# Reshaping a minibinder against an MmcQ/YjbR protein

Our target was a DNA-binding protein of the MmcQ/YjbR family, from Pseudomonadota. The site lay mostly on its β-strands, with adjoining loops at the rim.

Target sequence: MSIVDDIKDRANQYADVEQGQSCSQTSFKTNKKAFLFIGEQGGRHKAMFKLSASKAEAIELAKAEPKNYQAGSGAWVTARFSDEEPMPTKRWQIWLEESYSLSAKK

Starting binder, a 77-residue minibinder: RSELARLLEAYSRARTSRERRRLADFIIMLAYANGAKYLDEIRRGVRAASPIARREFVERYRQVAEEMGDENPANFN

Predicted structure:
């Protein structure tokens, strides 16, 4: 089972999740707000997470691993990875939980 | 030429609101995925489009920003 399947499976286990398609990516929403986009780009997986507490970590990762992480001025952070070089399991689990929690509020 | 430049060029040439909405969604998602430096290029490209296309982009951006939970969305007016 690939890391993408693991991430999608976990996202679907949260309450009140709507899966869809957005800009050639699989989107996951709760409370009409997105908390995960996941798809393919350039032979690699691409996942977007909404972060607050973990944003500082993501900023440092974007400096240290600019091919793998991008952190813009807003809350959204992009990770690029493969089955051969996956995101660390604890990192994507924490980022996904944080992203879901931010969108589930209100 | 960059993916953003191609999308902005296509946006200017699009003949229907449906096609402009589809292209706007891709342009806006690139901004969220790749950071704030794209915003100036998007602003310039949108302002170079017709007044109708510009208004459509601004409205679609507002809708997408709400779905993304963006509390400080960029201004493209």
């Amino acid at each position: 089972m690939s890391i993408v399947d693991d991430i999608k499976d976990r996202a679907n286990q949260y309450a009140d999740v709507e899966q869809g398609q957005s800009c050639s990516q699989t989107s996951f929403k709760t409370n009409k707000k997105a908390f995960l986009f996941i798809g393919e780009q350039g032979g690699r997986h691409k996942a977007m997470f909404k972060l607050s507490a973990s944003k500082a970590e993501a900023i440092e990762l974007a400096k240290a691993e600019p091919k793998n992480y991008q952190a813009g001025s807003g809350a959204w952070v992009t990770a690029r990875f493969s089955d051969e070089e996956p995101m660390p399991t604890k990192r994507w689990q924490i980022w996904l939980e944080e992203s879901y929690s931010l969108s589930a509020k209100k | 030429r960059s993916e953003l430049a191609r999308l902005l060029e296509a946006y200017s040439r699009a003949r229907t609101s449906r096609e402009r909405r589809r292209l706007a969604d891709f342009i806006i998602m690139l901004a969220y995925a790749n950071g704030a430096k794209y915003l100036d290029e998007i602003r310039r490209g949108v302002r170079a489009a017709s007044p109708i296309a510009r208004r459509e982009f601004v409205e679609r951006y507002r809708q997408v920003a709400e779905e993304m939970g963006d509390e400080n969305p960029a201004n493209f007016n």

The binder met this site with its second and fourth helices. Every structure and every change in binding we will see was computed, not measured. Each mutant was built on, and compared with, the best design so far, which we will call the template.

## 1. Phe26→Ala and Asn34→Gly

In the binder's second helix, Phe26 rested against the target's Cys23, and Asn34 hydrogen-bonded to its Gln70. The predicted effect of trimming both was unfavorable. Both contacts faded, and binder Ala33 lost its hold on the target's Met48 and Thr78. Either truncation could have been responsible.

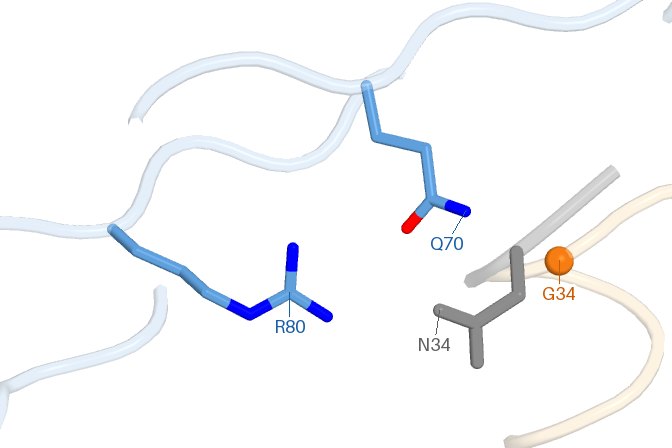
Asn34→Gly beside target Gln70 and Arg80, with the old side chain gray, the new one orange and target residues blue. Throughout, dashed lines are the polar contacts of just the one model drawn; some don't hold up in repeat predictions, and the text doesn't count them.

## 2. Phe26→Met

Here the ring against the target's Cys23 was replaced on its own. The mutant's modelled hold on the target was weaker. Methionine made no lasting contact, and binder Asp25 leaned on the cysteine instead. A rigid ring probably covered this spot better than a flexible chain.

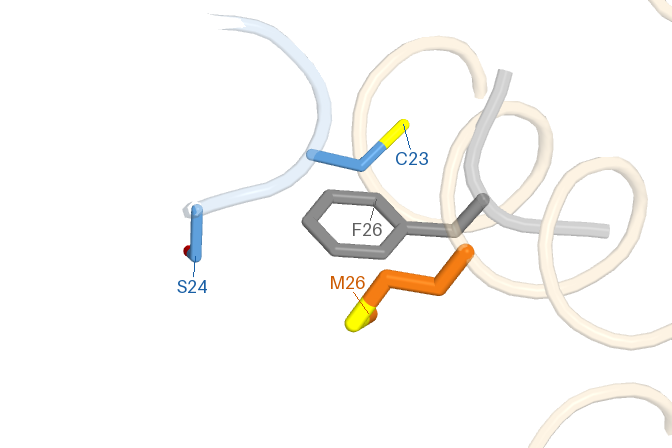
Phe26→Met with target Cys23 and Ser24.

## 3. Glu67→Ile

Glu67, in the fourth helix, formed a salt bridge with the target's Lys29 and a backbone hydrogen bond with its Ala34. The replacement improved predicted affinity, and this mutant became the template. Isoleucine kept the backbone bond and lay against Lys29. Covering the lysine's hydrocarbon stem may have been worth more than pairing with its charge.

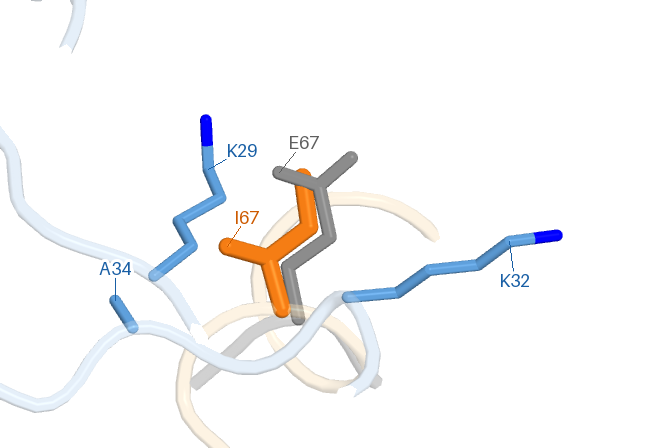
Glu67→Ile with target Lys29, Lys32 and Ala34.

## 4. Asp25→Phe and Met68→Ile

Asp25 only grazed the target's Cys23, while Met68 nestled against its Phe37 and Trp76, with a backbone hydrogen bond to the latter. Relative to the template, the pair greatly weakened the computed association. No reliable binding geometry emerged. Branched isoleucine may have fitted poorly among the rings, though either replacement could have contributed.

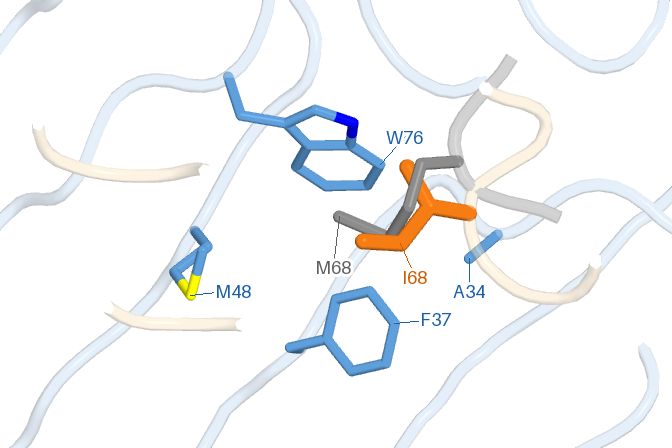
Met68→Ile with target Ala34, Phe37, Met48 and Trp76.

## 5. Asp25→Leu and Glu66→Tyr

Asp25 sat at the edge of the target's Cys23, and Glu66 made a backbone hydrogen bond to its Lys33. The prediction was strongly unfavorable. Leucine did settle onto the cysteine, but tyrosine only brushed Lys33. Losing that bond, or removing acidic groups near a lysine-rich patch, may have outweighed the new packing.

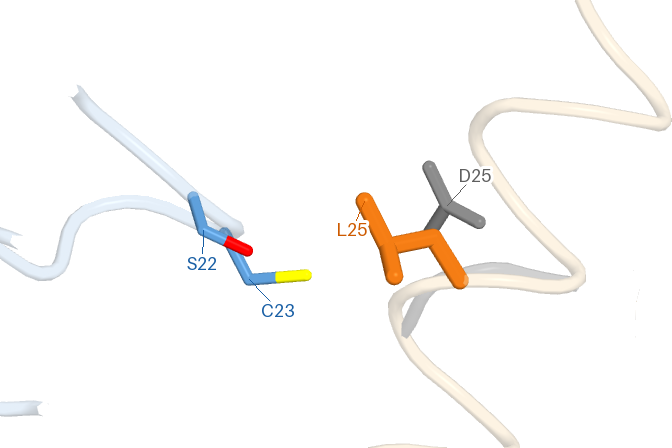
Asp25→Leu with target Ser22 and Cys23.

## 6. Ala31→Tyr and Ala36→Pro

Neither alanine, in the second and third helices respectively, made lasting contact with the target. This mutant was predicted to hold on more strongly and became the template. Tyr31 lay against the target's Ser73 and made a backbone hydrogen bond to it, while Pro36 skimmed Gly72 and Ser73. Binder Tyr32 also gained a backbone bond to Ser73, and Asn34 drew closer to the target's Gln70. Together, the replacements apparently seated this stretch more snugly.

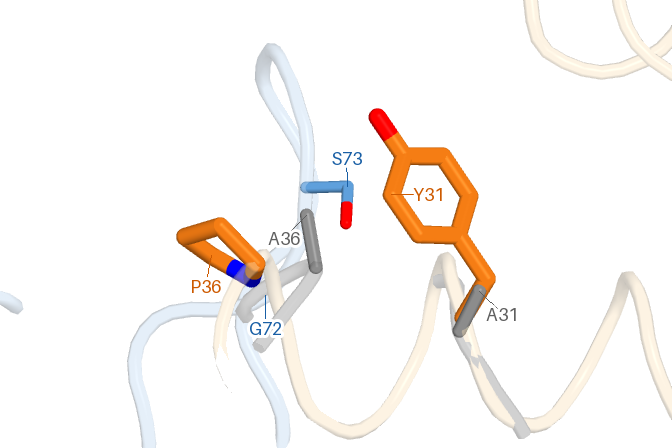
Ala31→Tyr and Ala36→Pro with target Gly72 and Ser73.

## 7. Met68→Glu

Met68, lodged against the target's Phe37 and Trp76, was now replaced alone. Predicted affinity fell sharply, and the binder could no longer be placed with confidence. Glutamate probably paid heavily for bringing a charge into a hydrophobic patch.

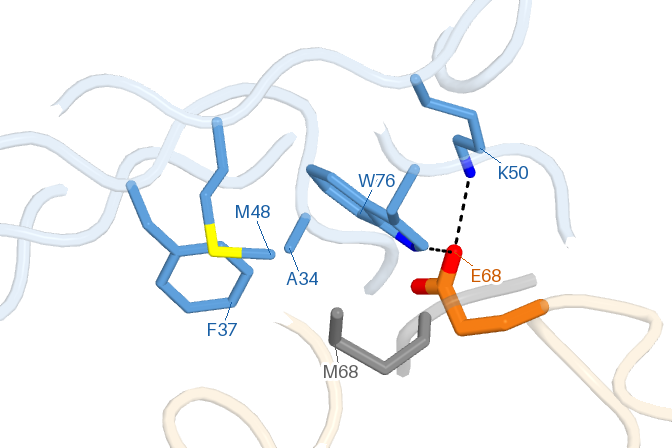
Met68→Glu with target Ala34, Phe37, Met48, Lys50 and Trp76.

## 8. Arg1→Met and Asn72→Lys

These binder loop residues had no persistent contact with the target. Compared with the template, the replacements strengthened the modelled association, and both were carried forward. Neither new residue engaged the target, so the contacts left this gain unexplained.

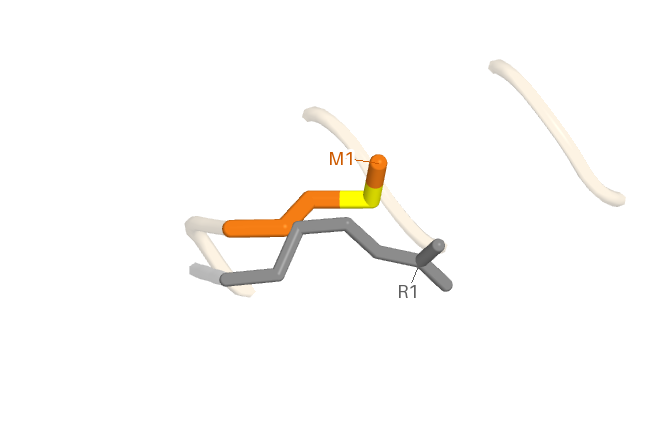
Arg1→Met, with no target residue near enough to be drawn.

## 9. Tyr31→Val and Pro36→Leu

Tyr31 leaned on and hydrogen-bonded to the target's Ser73, with Pro36 just reaching Gly72 and Ser73. The computed verdict was very unfavorable. Valine lost the serine, leucine only grazed it, and binder Tyr32 let go as well. Valine's poor fit in helices, or the loss of proline's rigidity, may have unsettled the segment.

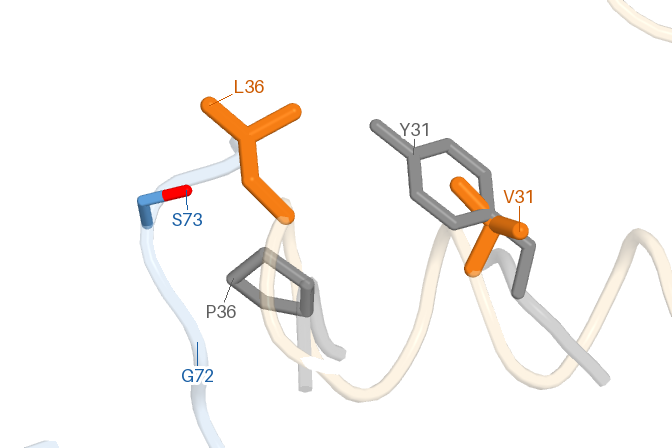
Pro36→Leu and Tyr31→Val with target Gly72 and Ser73.

## 10. Tyr31→Glu

This time only the tyrosine on the target's Ser73 changed. The mutant's expected grip was weaker. Glutamate kept the backbone bond and added a side-chain hydrogen bond to Ser73, but the packing disappeared, and binder Asn34 slipped from the target's Gln70. A polar contact seemed a poor substitute for the ring's surface.

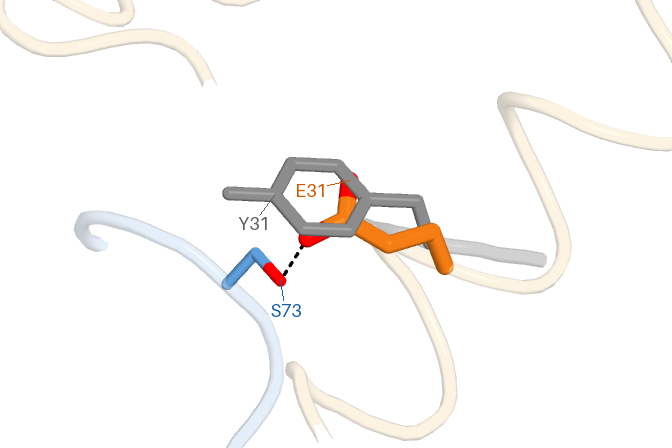
Tyr31→Glu with target Ser73.

## 11. Asp25→Met and Met68→Leu

Asp25 brushed the target's Cys23, and Met68 sat against its Phe37 and Trp76. These replacements greatly reduced predicted affinity, leaving no trustworthy model of the complex. Hydrophobicity alone may not have sufficed at position 68, although the accompanying replacement clouded that reading.

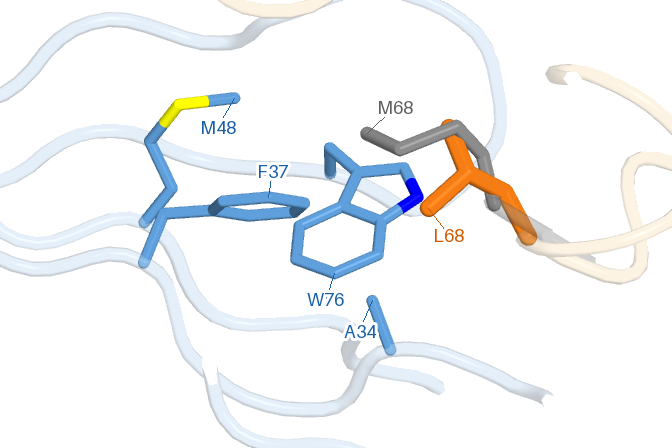
Met68→Leu, overlaid on the template's pose, with target Ala34, Phe37, Met48 and Trp76.

## 12. Tyr31→Phe and Tyr32→Phe

Both tyrosines rested on the target's Ser73 and made backbone hydrogen bonds to it. Removing their hydroxyls weakened the computed association relative to the template. Those contacts all survived, and Phe32 even reached the target's Trp76, so the contacts offered no explanation.

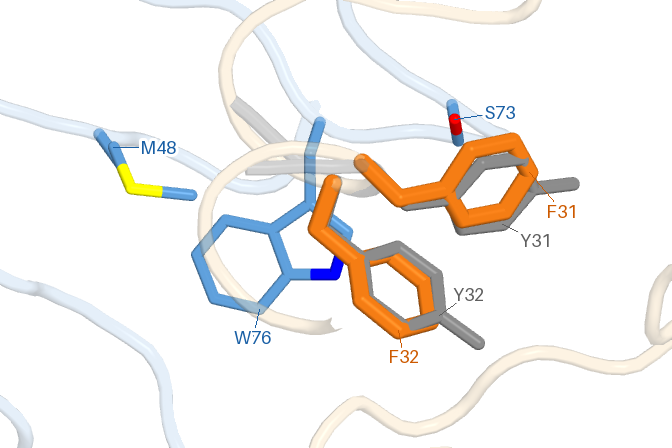
Tyr32→Phe and Tyr31→Phe with target Met48, Ser73 and Trp76.

## 13. Phe26→Gln and Pro36→Ser

Phe26 covered the target's Cys23, and Pro36 skirted its Gly72 and Ser73. The predicted effect was heavily unfavorable. Glutamine left the cysteine to other binder residues. Ser36 gained a backbone hydrogen bond to the target's Ser73, but binder Tyr31 and Tyr32 lost theirs, which suggested a poor exchange.

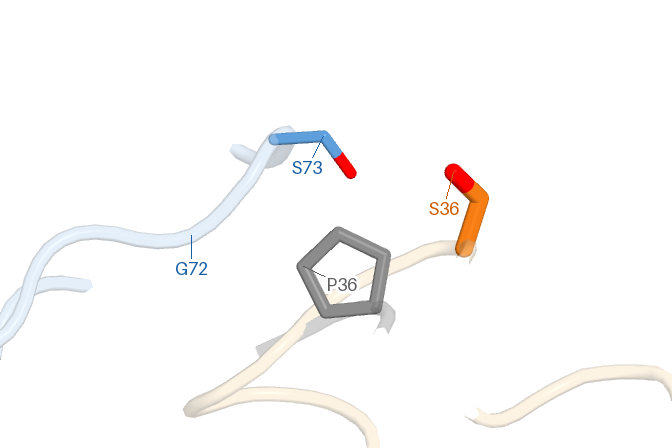
Pro36→Ser with target Gly72 and Ser73.

## 14. Met29→Ala and Met68→Phe

Met29 spanned the target's Cys23, Phe37 and Met48, while Met68 met its Phe37 and Trp76. The mutant's modelled hold was far weaker, with no dependable placement. Alanine may have left a cavity, phenylalanine may have crowded the target's rings, or both.

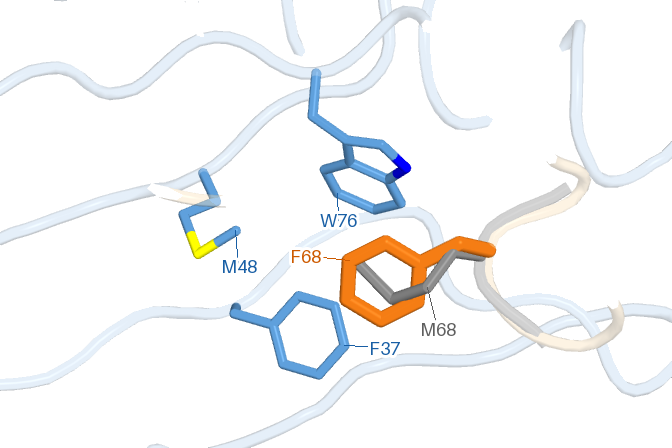
Met68→Phe, overlaid on the template's pose, with target Phe37, Met48 and Trp76.

## 15. Ala33→Leu

Ala33 tucked against the target's Met48 and made a backbone hydrogen bond to its Thr78. Enlarging it cut predicted affinity steeply. Leucine gave up those interactions, instead pressing on Thr78 and forming a backbone bond to Gln70. Binder Asn34 lost its bond to the target's Arg80. The space was probably too tight for leucine.

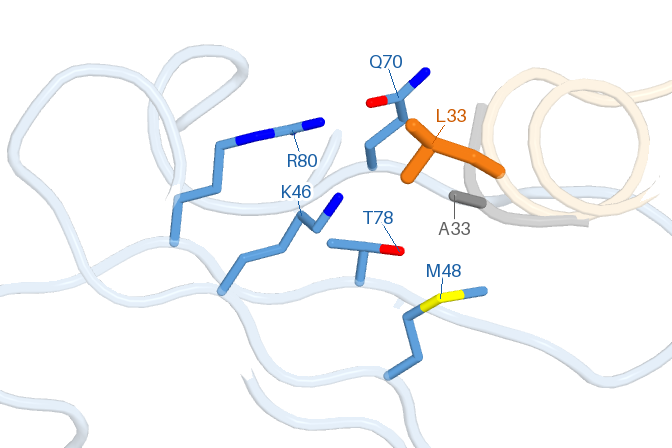
Ala33→Leu with target Lys46, Met48, Gln70, Thr78 and Arg80.

## 16. Tyr31→Arg

We return to the tyrosine lying on the target's Ser73. Against the template, arginine greatly weakened the predicted association. It found no stable contact, and binder Asn34 lost bonds to the target's Gln70 and Arg80. Like glutamate, this flexible, charged side chain seemed unable to stand in for the ring.

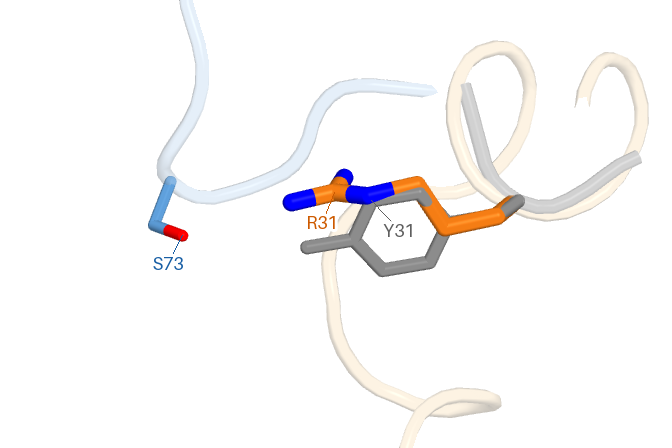
Tyr31→Arg with target Ser73.

## 17. Tyr32→Asn and Gly35→Thr

Tyr32 lay on the target's Ser73, bonded backbone to backbone, and the loop residue Gly35 skimmed target Ala71, Gly72 and Ser73. The computed result was strongly unfavorable. The binder shifted: Asn32 bonded to the backbone of the target's Trp76, while Phe26 and Tyr31 lost their contacts. The missing ring, or threonine's stiffer backbone, may have displaced the helix.

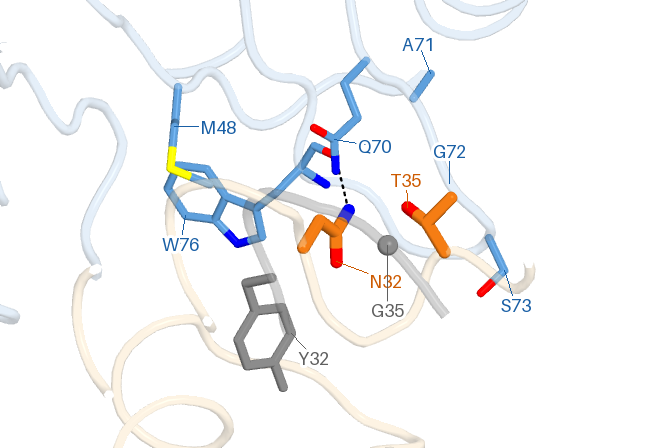
Tyr32→Asn and Gly35→Thr with target Met48, Gln70, Ala71, Gly72, Ser73 and Trp76.

## 18. Asp25→Ser and Tyr31→Leu

Asp25 lightly touched the target's Cys23, and Tyr31 lay bonded to its Ser73. This mutant was predicted to hold less tightly. Both new residues kept those contacts, but binder Asn34 and Ile67 drew away from the target's Gln70 and Lys29, respectively. The cost may therefore have been indirect.

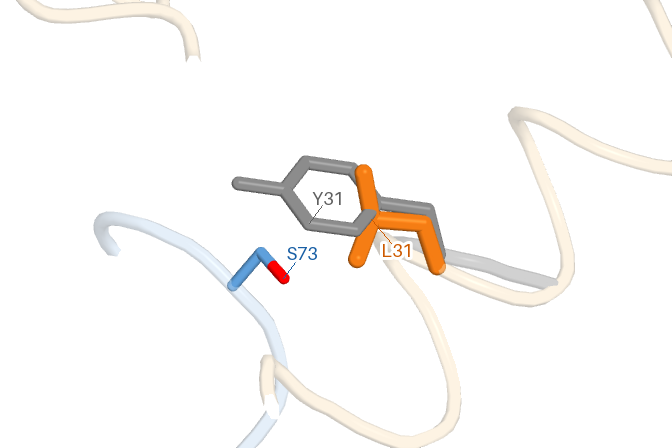
Tyr31→Leu with target Ser73.

## What the target favored

The best design was mutant 8, carrying Arg1→Met, Ala31→Tyr, Ala36→Pro, Glu67→Ile and Asn72→Lys. It was predicted to bind far better than the starting binder, with a confidently modelled interface.

Final binder: MSELARLLEAYSRARTSRERRRLADFIIMLYYANGPKYLDEIRRGVRAASPIARREFVERYRQVAEIMGDEKPANFN

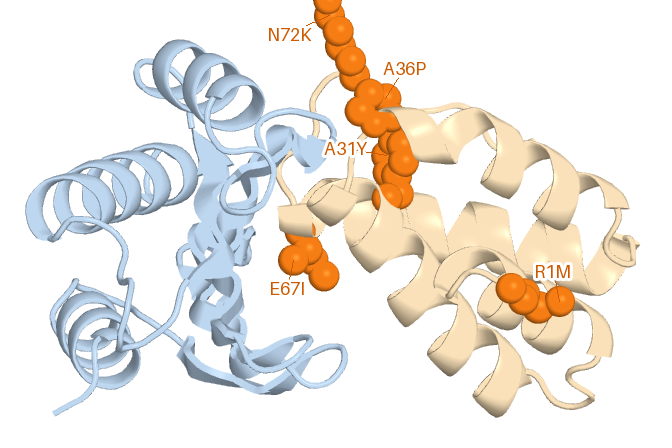
The final complex, with the target pale blue, the binder pale orange and side chains that differ from the start as orange spheres.

The predictions favored a hydrophobic center, with binder Met29 and Met68 against the target's Phe37, Met48 and Trp76, and a small Ala33 beside Met48. At the rim, they favored Phe26 on the target's Cys23 and Ile67 along its Lys29. Binder Tyr31 and Tyr32 engaged the target's Ser73, with Gly35 and Pro36 close behind. Asn34 supplied hydrogen bonds to the target's Gln70 and Arg80, and Glu66 a backbone bond to its Lys33.

The models argued against charge at binder positions 31 and 68, bulk at 33, and giving up the ring at 26. Every mutant lacking Asp25 also scored below its template, though that replacement was never tried alone. Above all, the predictions disfavored new contacts that came at the expense of existing packing and backbone hydrogen bonds.